Interviewer: The target is a DUF3052 family protein from Streptomyces: MGYAETMRLRAGQAVREIGADDDTDDEIRDDVRRVTGRELLDDTSEEVADAVLWWWREGDGDLVSELTDEAGPLVEGGSIWVLTPRQGKPGHIPVLEMAELADDAGLRVRVATPLGSWTGHDLYRP

The starting minibinder is: SFSYETILEALRAALEEGDDEEVIRILERMKRKNFDFEYLYPAVKEVAEKNKNYDLLRKLEGVR

Structure prediction before any mutation:
Amino acid sequence: MGYAETMRLRAGQAVREIGADDDTDDEIRDDVRRVTGRELLDDTSEEVADAVLWWWREGDGDLVSELTDEAGPLVEGGSIWVLTPRQGKPGHIPVLEMAELADDAGLRVRVATPLGSWTGHDLYRP
Amino acid sequence: SFSYETILEALRAALEEGDDEEVIRILERMKRKNFDFEYLYPAVKEVAEKNKNYDLLRKLEGVR
């Protein structure tokens, strides 16, 4: 199953990318662009996103605050995919801790699943 | 705090990733919450035995 299919993305969907850096997995980004047929939106875009692709490492900041801000403009039923480094990698965040952070932001983890060397956490507004 | 469904998904994800320490942390939480611990602990132990994951087996003894 490809990355975008795992993330339940479809043709035409707008995906906002946050937190891309040198450690970002270009295969994931390329697959998302291929399946949606669109370029990723950056944080300056005013377009309402269908989903968010968020590269997050422990130490990047206050995830709860940032999730709270990002959940508001997301389309109803949309997913915030928070990608954290896999276990054993710098910046890894345990899956139960991610669930706690999501809860503090008023969100819930639907599923957490491997995406290459990252773990994808599917966050949504319940 | 968390619903049973949320904790169960975290357990499934930790097992899939091979994050043995997180598996133990989650099982301890389930034990405290009485969330199917008596059924899930043997299932996790059986998976660890089948996979010859001796580090996890050693850690599981501490949760019992």

All structures and binding changes here are computed predictions, not lab measurements.

If we swap in R32S, does the binder hold the target any differently?

Designer: Yes, it is predicted to hold better, and becomes the current lead. Neither arginine nor serine at this helix 2 position makes steady target contact, so the contacts don't explain the gain.

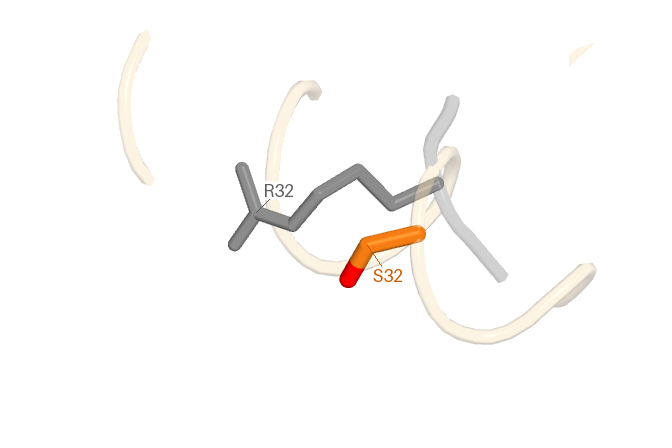
R32S, with the old side chain gray and the new orange; target residues, blue in close-ups, are too distant to appear. Here and below, any dashes link polar atoms that lie close in one sampled model; a bond that most other predictions lack is treated as absent in the text.

Interviewer: Claim: T6W and the current lead bind about equally. True or false?

Designer: False; predicted binding is far worse. Thr6 in the binder's helix 1 only grazes target Ala99, and with tryptophan the binder has no reliable placement. There may be too little room for the ring.

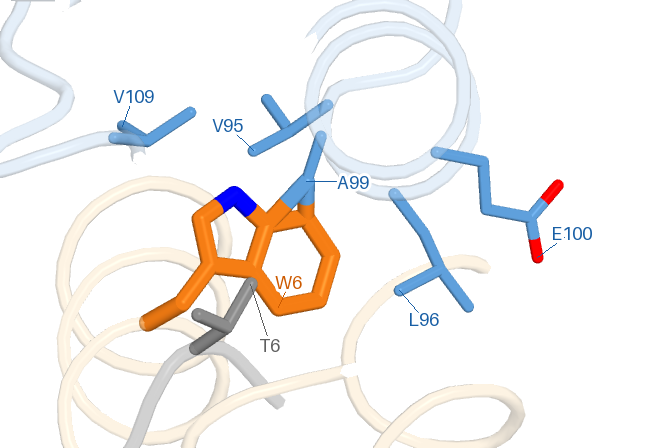
T6W beside target Val95, Leu96 and Ala99.

Interviewer: R12M: good idea or bad idea for binding?

Designer: Bad idea; predicted binding drops sharply. Binder Arg12 in helix 1 hydrogen-bonds to the backbone of target Ala112. Methionine's side chain cannot donate that bond, which may be why the docking becomes uncertain.

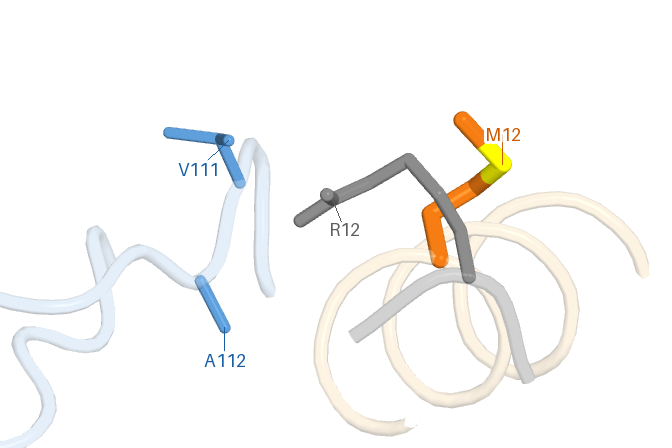
R12M beside target Val111 and Ala112.

Interviewer: Would one anticipate weaker binding with D19F?

Designer: Yes, much weaker binding is expected. The binder's loop residue Asp19 rests against target Gln87, whereas phenylalanine yields no dependable pose. A large hydrophobic ring probably suits this polar patch poorly.

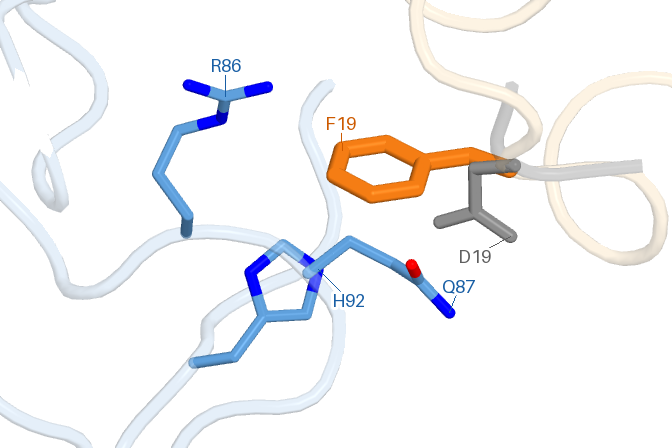
D19F laid onto the earlier pose, with target Arg86, Gln87 and His92.

Interviewer: Which direction does binding move with F2L?

Designer: Far upward in the prediction, so the mutation stays. In the binder's opening loop, Leu2 meets the same target residues as Phe2: Leu96, Ala99, Glu100 and Asp103. The smaller, branched side chain may fit this helical surface better than a flat ring.

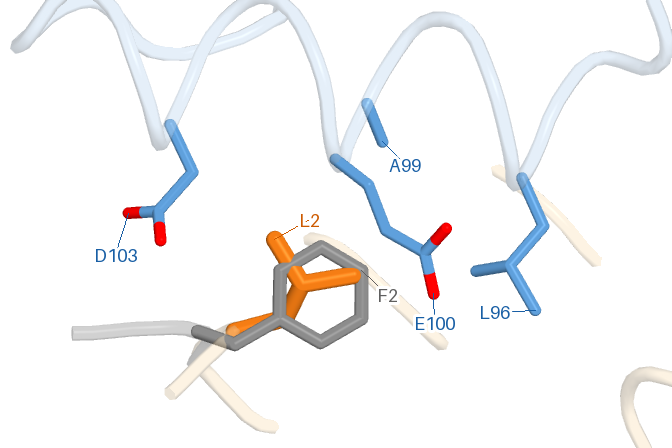
F2L beside target Leu96, Ala99, Glu100 and Asp103.

Interviewer: Does swapping in I7W change the binder's hold?

Designer: Not really; the modelled hold is about the same. Binder Ile7 in helix 1 brushes target Leu96, and tryptophan sits against it more fully without evident benefit. The current lead keeps isoleucine.

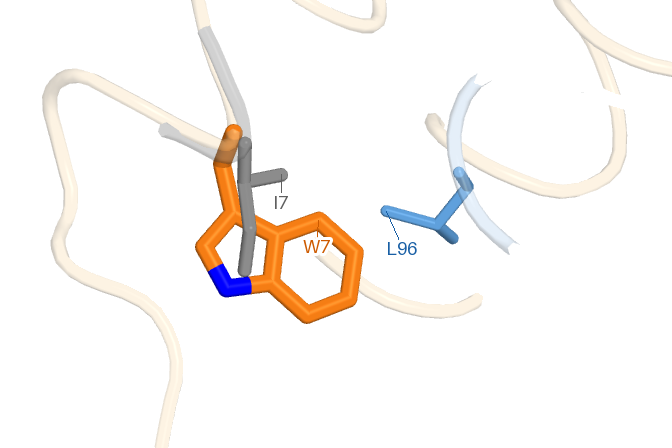
I7W beside target Leu96.

Interviewer: True or false: E9V+E17Y+E22W binds about as well as the current lead.

Designer: False; it is predicted to bind far worse. In the binder's helix 1, Glu9 touches target Val111 and hydrogen-bonds to the Ala112 backbone, while Glu17 forms a salt bridge with target Arg86, touches Gln87 and hydrogen-bonds to Thr119. Binder Glu22 in helix 2 lies against target Pro94 and Val95 and hydrogen-bonds to the Leu96 backbone. The variant has no trustworthy pose. Losing these polar links is a likely cause, but the trial cannot single out one mutation.

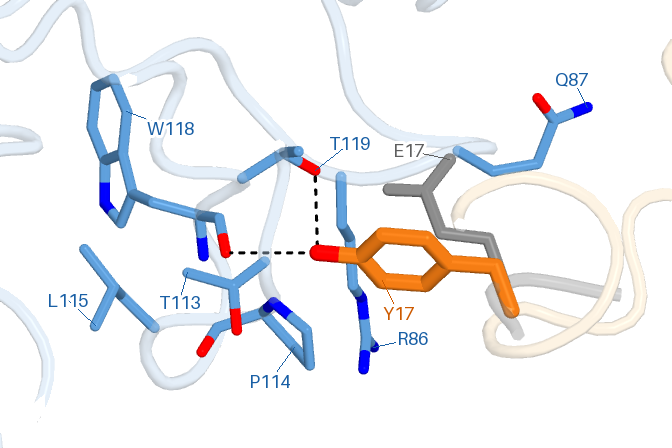
E17Y beside target Arg86, Gln87, Pro114 and Thr119.

Interviewer: Is A10L a good or bad idea?

Designer: Good idea; predicted affinity rises, and the mutation is kept. Binder Ala10 in helix 1 touches target Val95 and Leu96, and leucine also reaches Ala99, plausibly filling hydrophobic space. Binder Glu22 gains a hydrogen bond to target Val95's backbone, while binder Glu16 loses contact with target Pro114, and binder Glu17 its hydrogen bond to target Thr119.

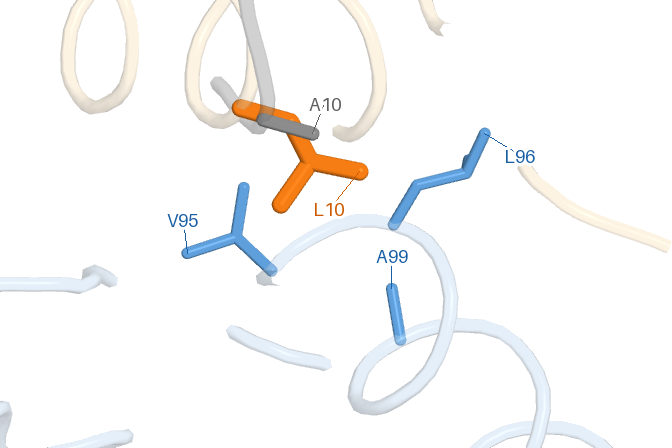
A10L beside target Val95, Leu96 and Ala99.

Interviewer: Would one expect E9N+D19G+R25I to bind less well?

Designer: Yes, far weaker binding is expected, with no settled placement. Asparagine may be too short to reach target Val111 and Ala112 as binder Glu9 does, and glycine removes the loop side chain that meets target Gln87. Binder Arg25 in helix 2 only skims target Pro94 and Leu96. Each mutation's share is unknown.

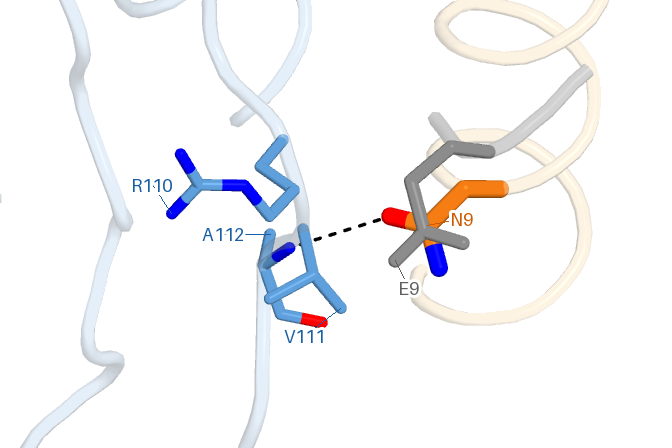
E9N beside target Arg110, Val111 and Ala112.

Interviewer: Which way does binding go with E9W?

Designer: Steeply downward in the prediction, and the pose becomes unreliable. Binder Glu9 changes alone here, which suggests that its fit against target Val111 and its bond to the Ala112 backbone matter, and that a bulky ring cannot substitute.

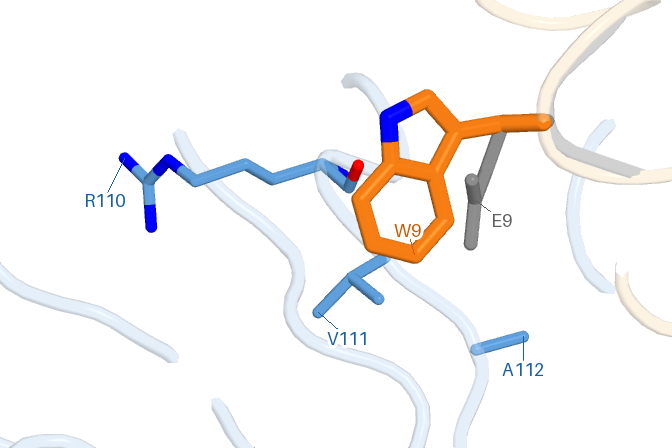
E9W laid onto the earlier pose, with target Arg110, Val111 and Ala112.

Interviewer: If we swap in E9Q+A13K+E17Y, does the hold change?

Designer: Yes, the binder is predicted to lose much of its hold, leaving no clear pose. Glutamine removes binder Glu9's charge, lysine adds bulk where binder Ala13 in helix 1 just reaches target Ala112, and tyrosine cannot keep binder Glu17's salt bridge to target Arg86. Any of these could contribute.

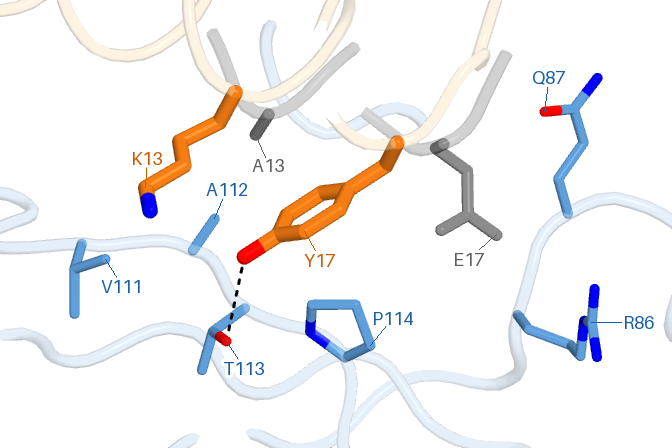
E17Y and A13K beside target Arg86, Gln87, Ala112 and Pro114.

Interviewer: Claim: E17W and the current lead bind about equally. True or false?

Designer: False; computed binding is worse, so glutamate stays. Tryptophan trades the links to target Arg86 and Gln87 for contact with Val95, Ala112, Thr113, Pro114 and Thr119. The broader contact apparently does not repay the lost salt bridge.

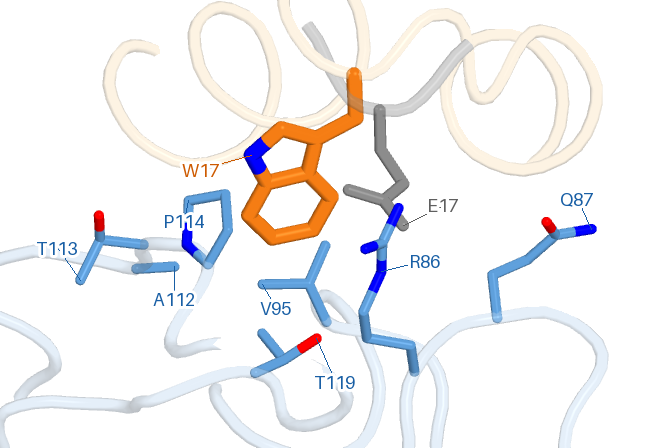
E17W beside target Arg86, Gln87, Val95, Pro114 and Thr119.

Interviewer: S3P+R29Y+F35I: good idea or bad?

Designer: Good idea; modelled affinity rises, and all three carry forward. In the binder's opening loop, Pro3 meets target Arg108, whereas Ser3 has no steady partner. In helix 2, binder Tyr29 keeps Arg29's contact with target Leu96 but gives up the salt bridge to Glu100. Binder loop position 35 has no lasting contact either way, and binder Ser1 loses a backbone hydrogen bond to target Asp103. The proline contact may help, but the credit belongs to the set.

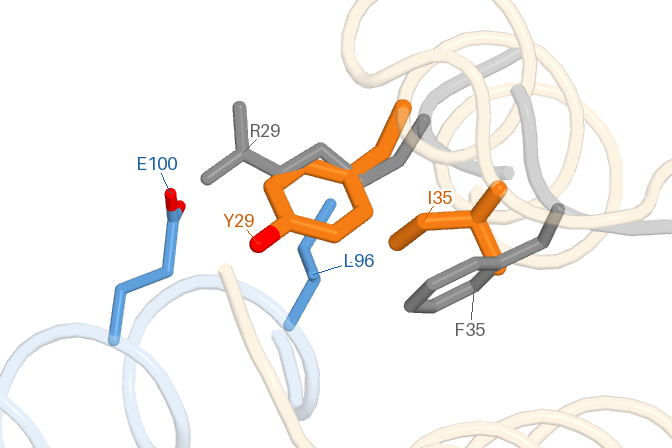
R29Y and F35I, with target Leu96 and Glu100.

Interviewer: Would one anticipate weaker binding from L10D+E17Y+I26W?

Designer: Yes, much weaker binding is predicted, with no convincing pose. Aspartate puts a charge where binder Leu10 meets hydrophobic target Val95, Leu96 and Ala99. Tyrosine again forfeits the bridge to target Arg86, and tryptophan may crowd the spot where binder Ile26 in helix 2 meets target Leu96. Their effects cannot be separated.

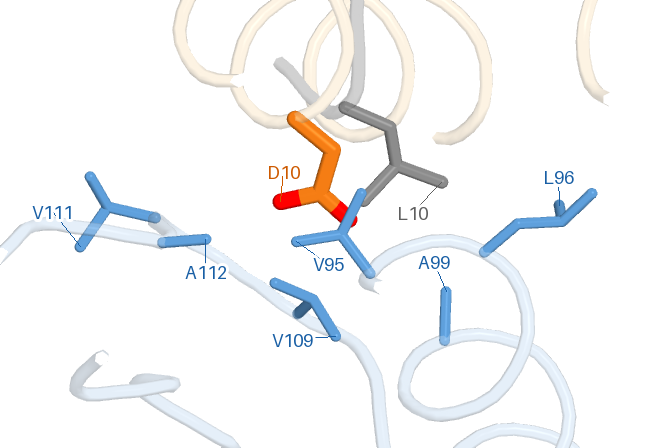
L10D laid onto the earlier pose, with target Val95, Leu96 and Ala99.

Interviewer: Where does binding move with E16Q?

Designer: Nowhere; the prediction stays about flat. Binder Glu16 in helix 1 now has no consistent contact, and glutamine touches target Pro114 to no clear advantage. The mutation is not kept.

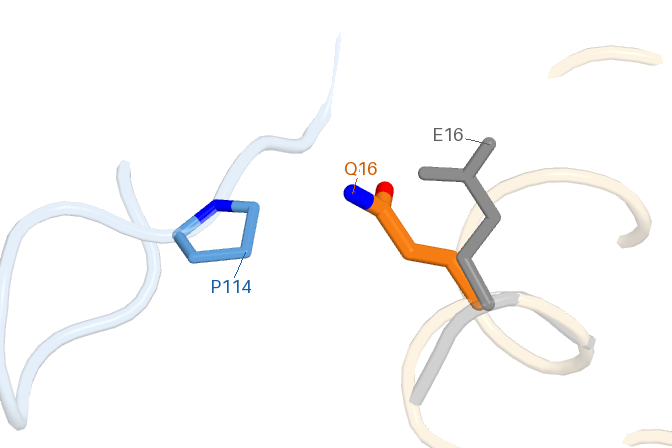
E16Q beside target Pro114.

Interviewer: Does the binder hold any differently with D20N+M30A+Y54E?

Designer: Yes, it is predicted to hold better, and becomes the current lead. Binder positions 20 and 30 in helix 2 and 54 in helix 4 lack steady target contact before and after, so the interface offers no explanation.

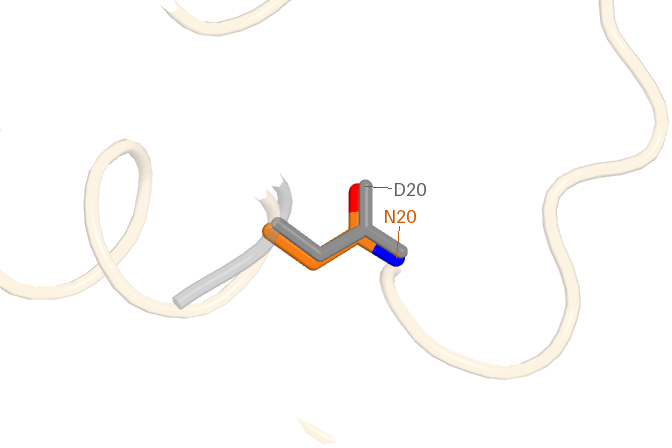
D20N, with no target residue near enough to draw.

Interviewer: True or false: L10N binds about as well as the current lead.

Designer: False; predicted binding is far worse, and the placement is uncertain. Asparagine is near leucine in size but polar, which suggests that target Val95, Leu96 and Ala99 need a hydrophobic partner.

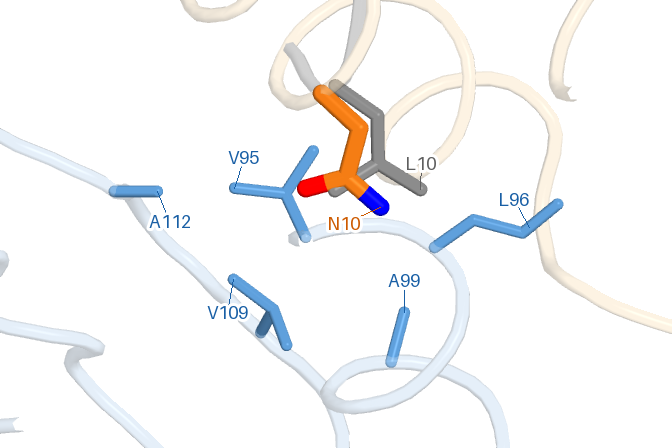
L10N laid onto the earlier pose, with target Val95, Leu96 and Ala99.

Interviewer: Which design comes out best overall?

Designer: The one carrying F2L+S3P+A10L+D20N+R29Y+M30A+R32S+F35I+Y54E, predicted to bind far better than the start, with a confidently modelled interface: SLPYETILELLRAALEEGDNEEVIRILEYAKSKNIDFEYLYPAVKEVAEKNKNEDLLRKLEGVR

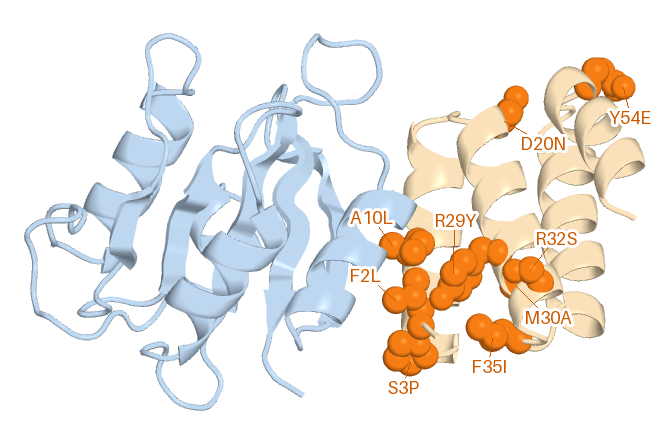
The final complex, with the target pale blue, the binder pale orange and side chains that differ from the start as orange spheres.

Interviewer: What does this target want from a binder?

Designer: The predictions favor medium-sized hydrophobic side chains against the target helix: binder Leu10 on target Val95, Leu96 and Ala99, and binder Leu2 on target Ala99, Glu100 and Asp103. Binder Pro3 and Tyr29 touch target Arg108 and Leu96 respectively, though their individual worth is untested.

Around these, the predictions favor keeping the polar contacts. Binder Glu9 and Arg12 bond to the target's Ala112 backbone, binder Glu22 to its Val95 and Leu96 backbone, and binder Glu17 to its Arg86, while binder Asp19 rests on its Gln87. They disfavor a polar residue at binder position 10, methionine at 12, and large aromatic rings at 6, 9, 17 and 19.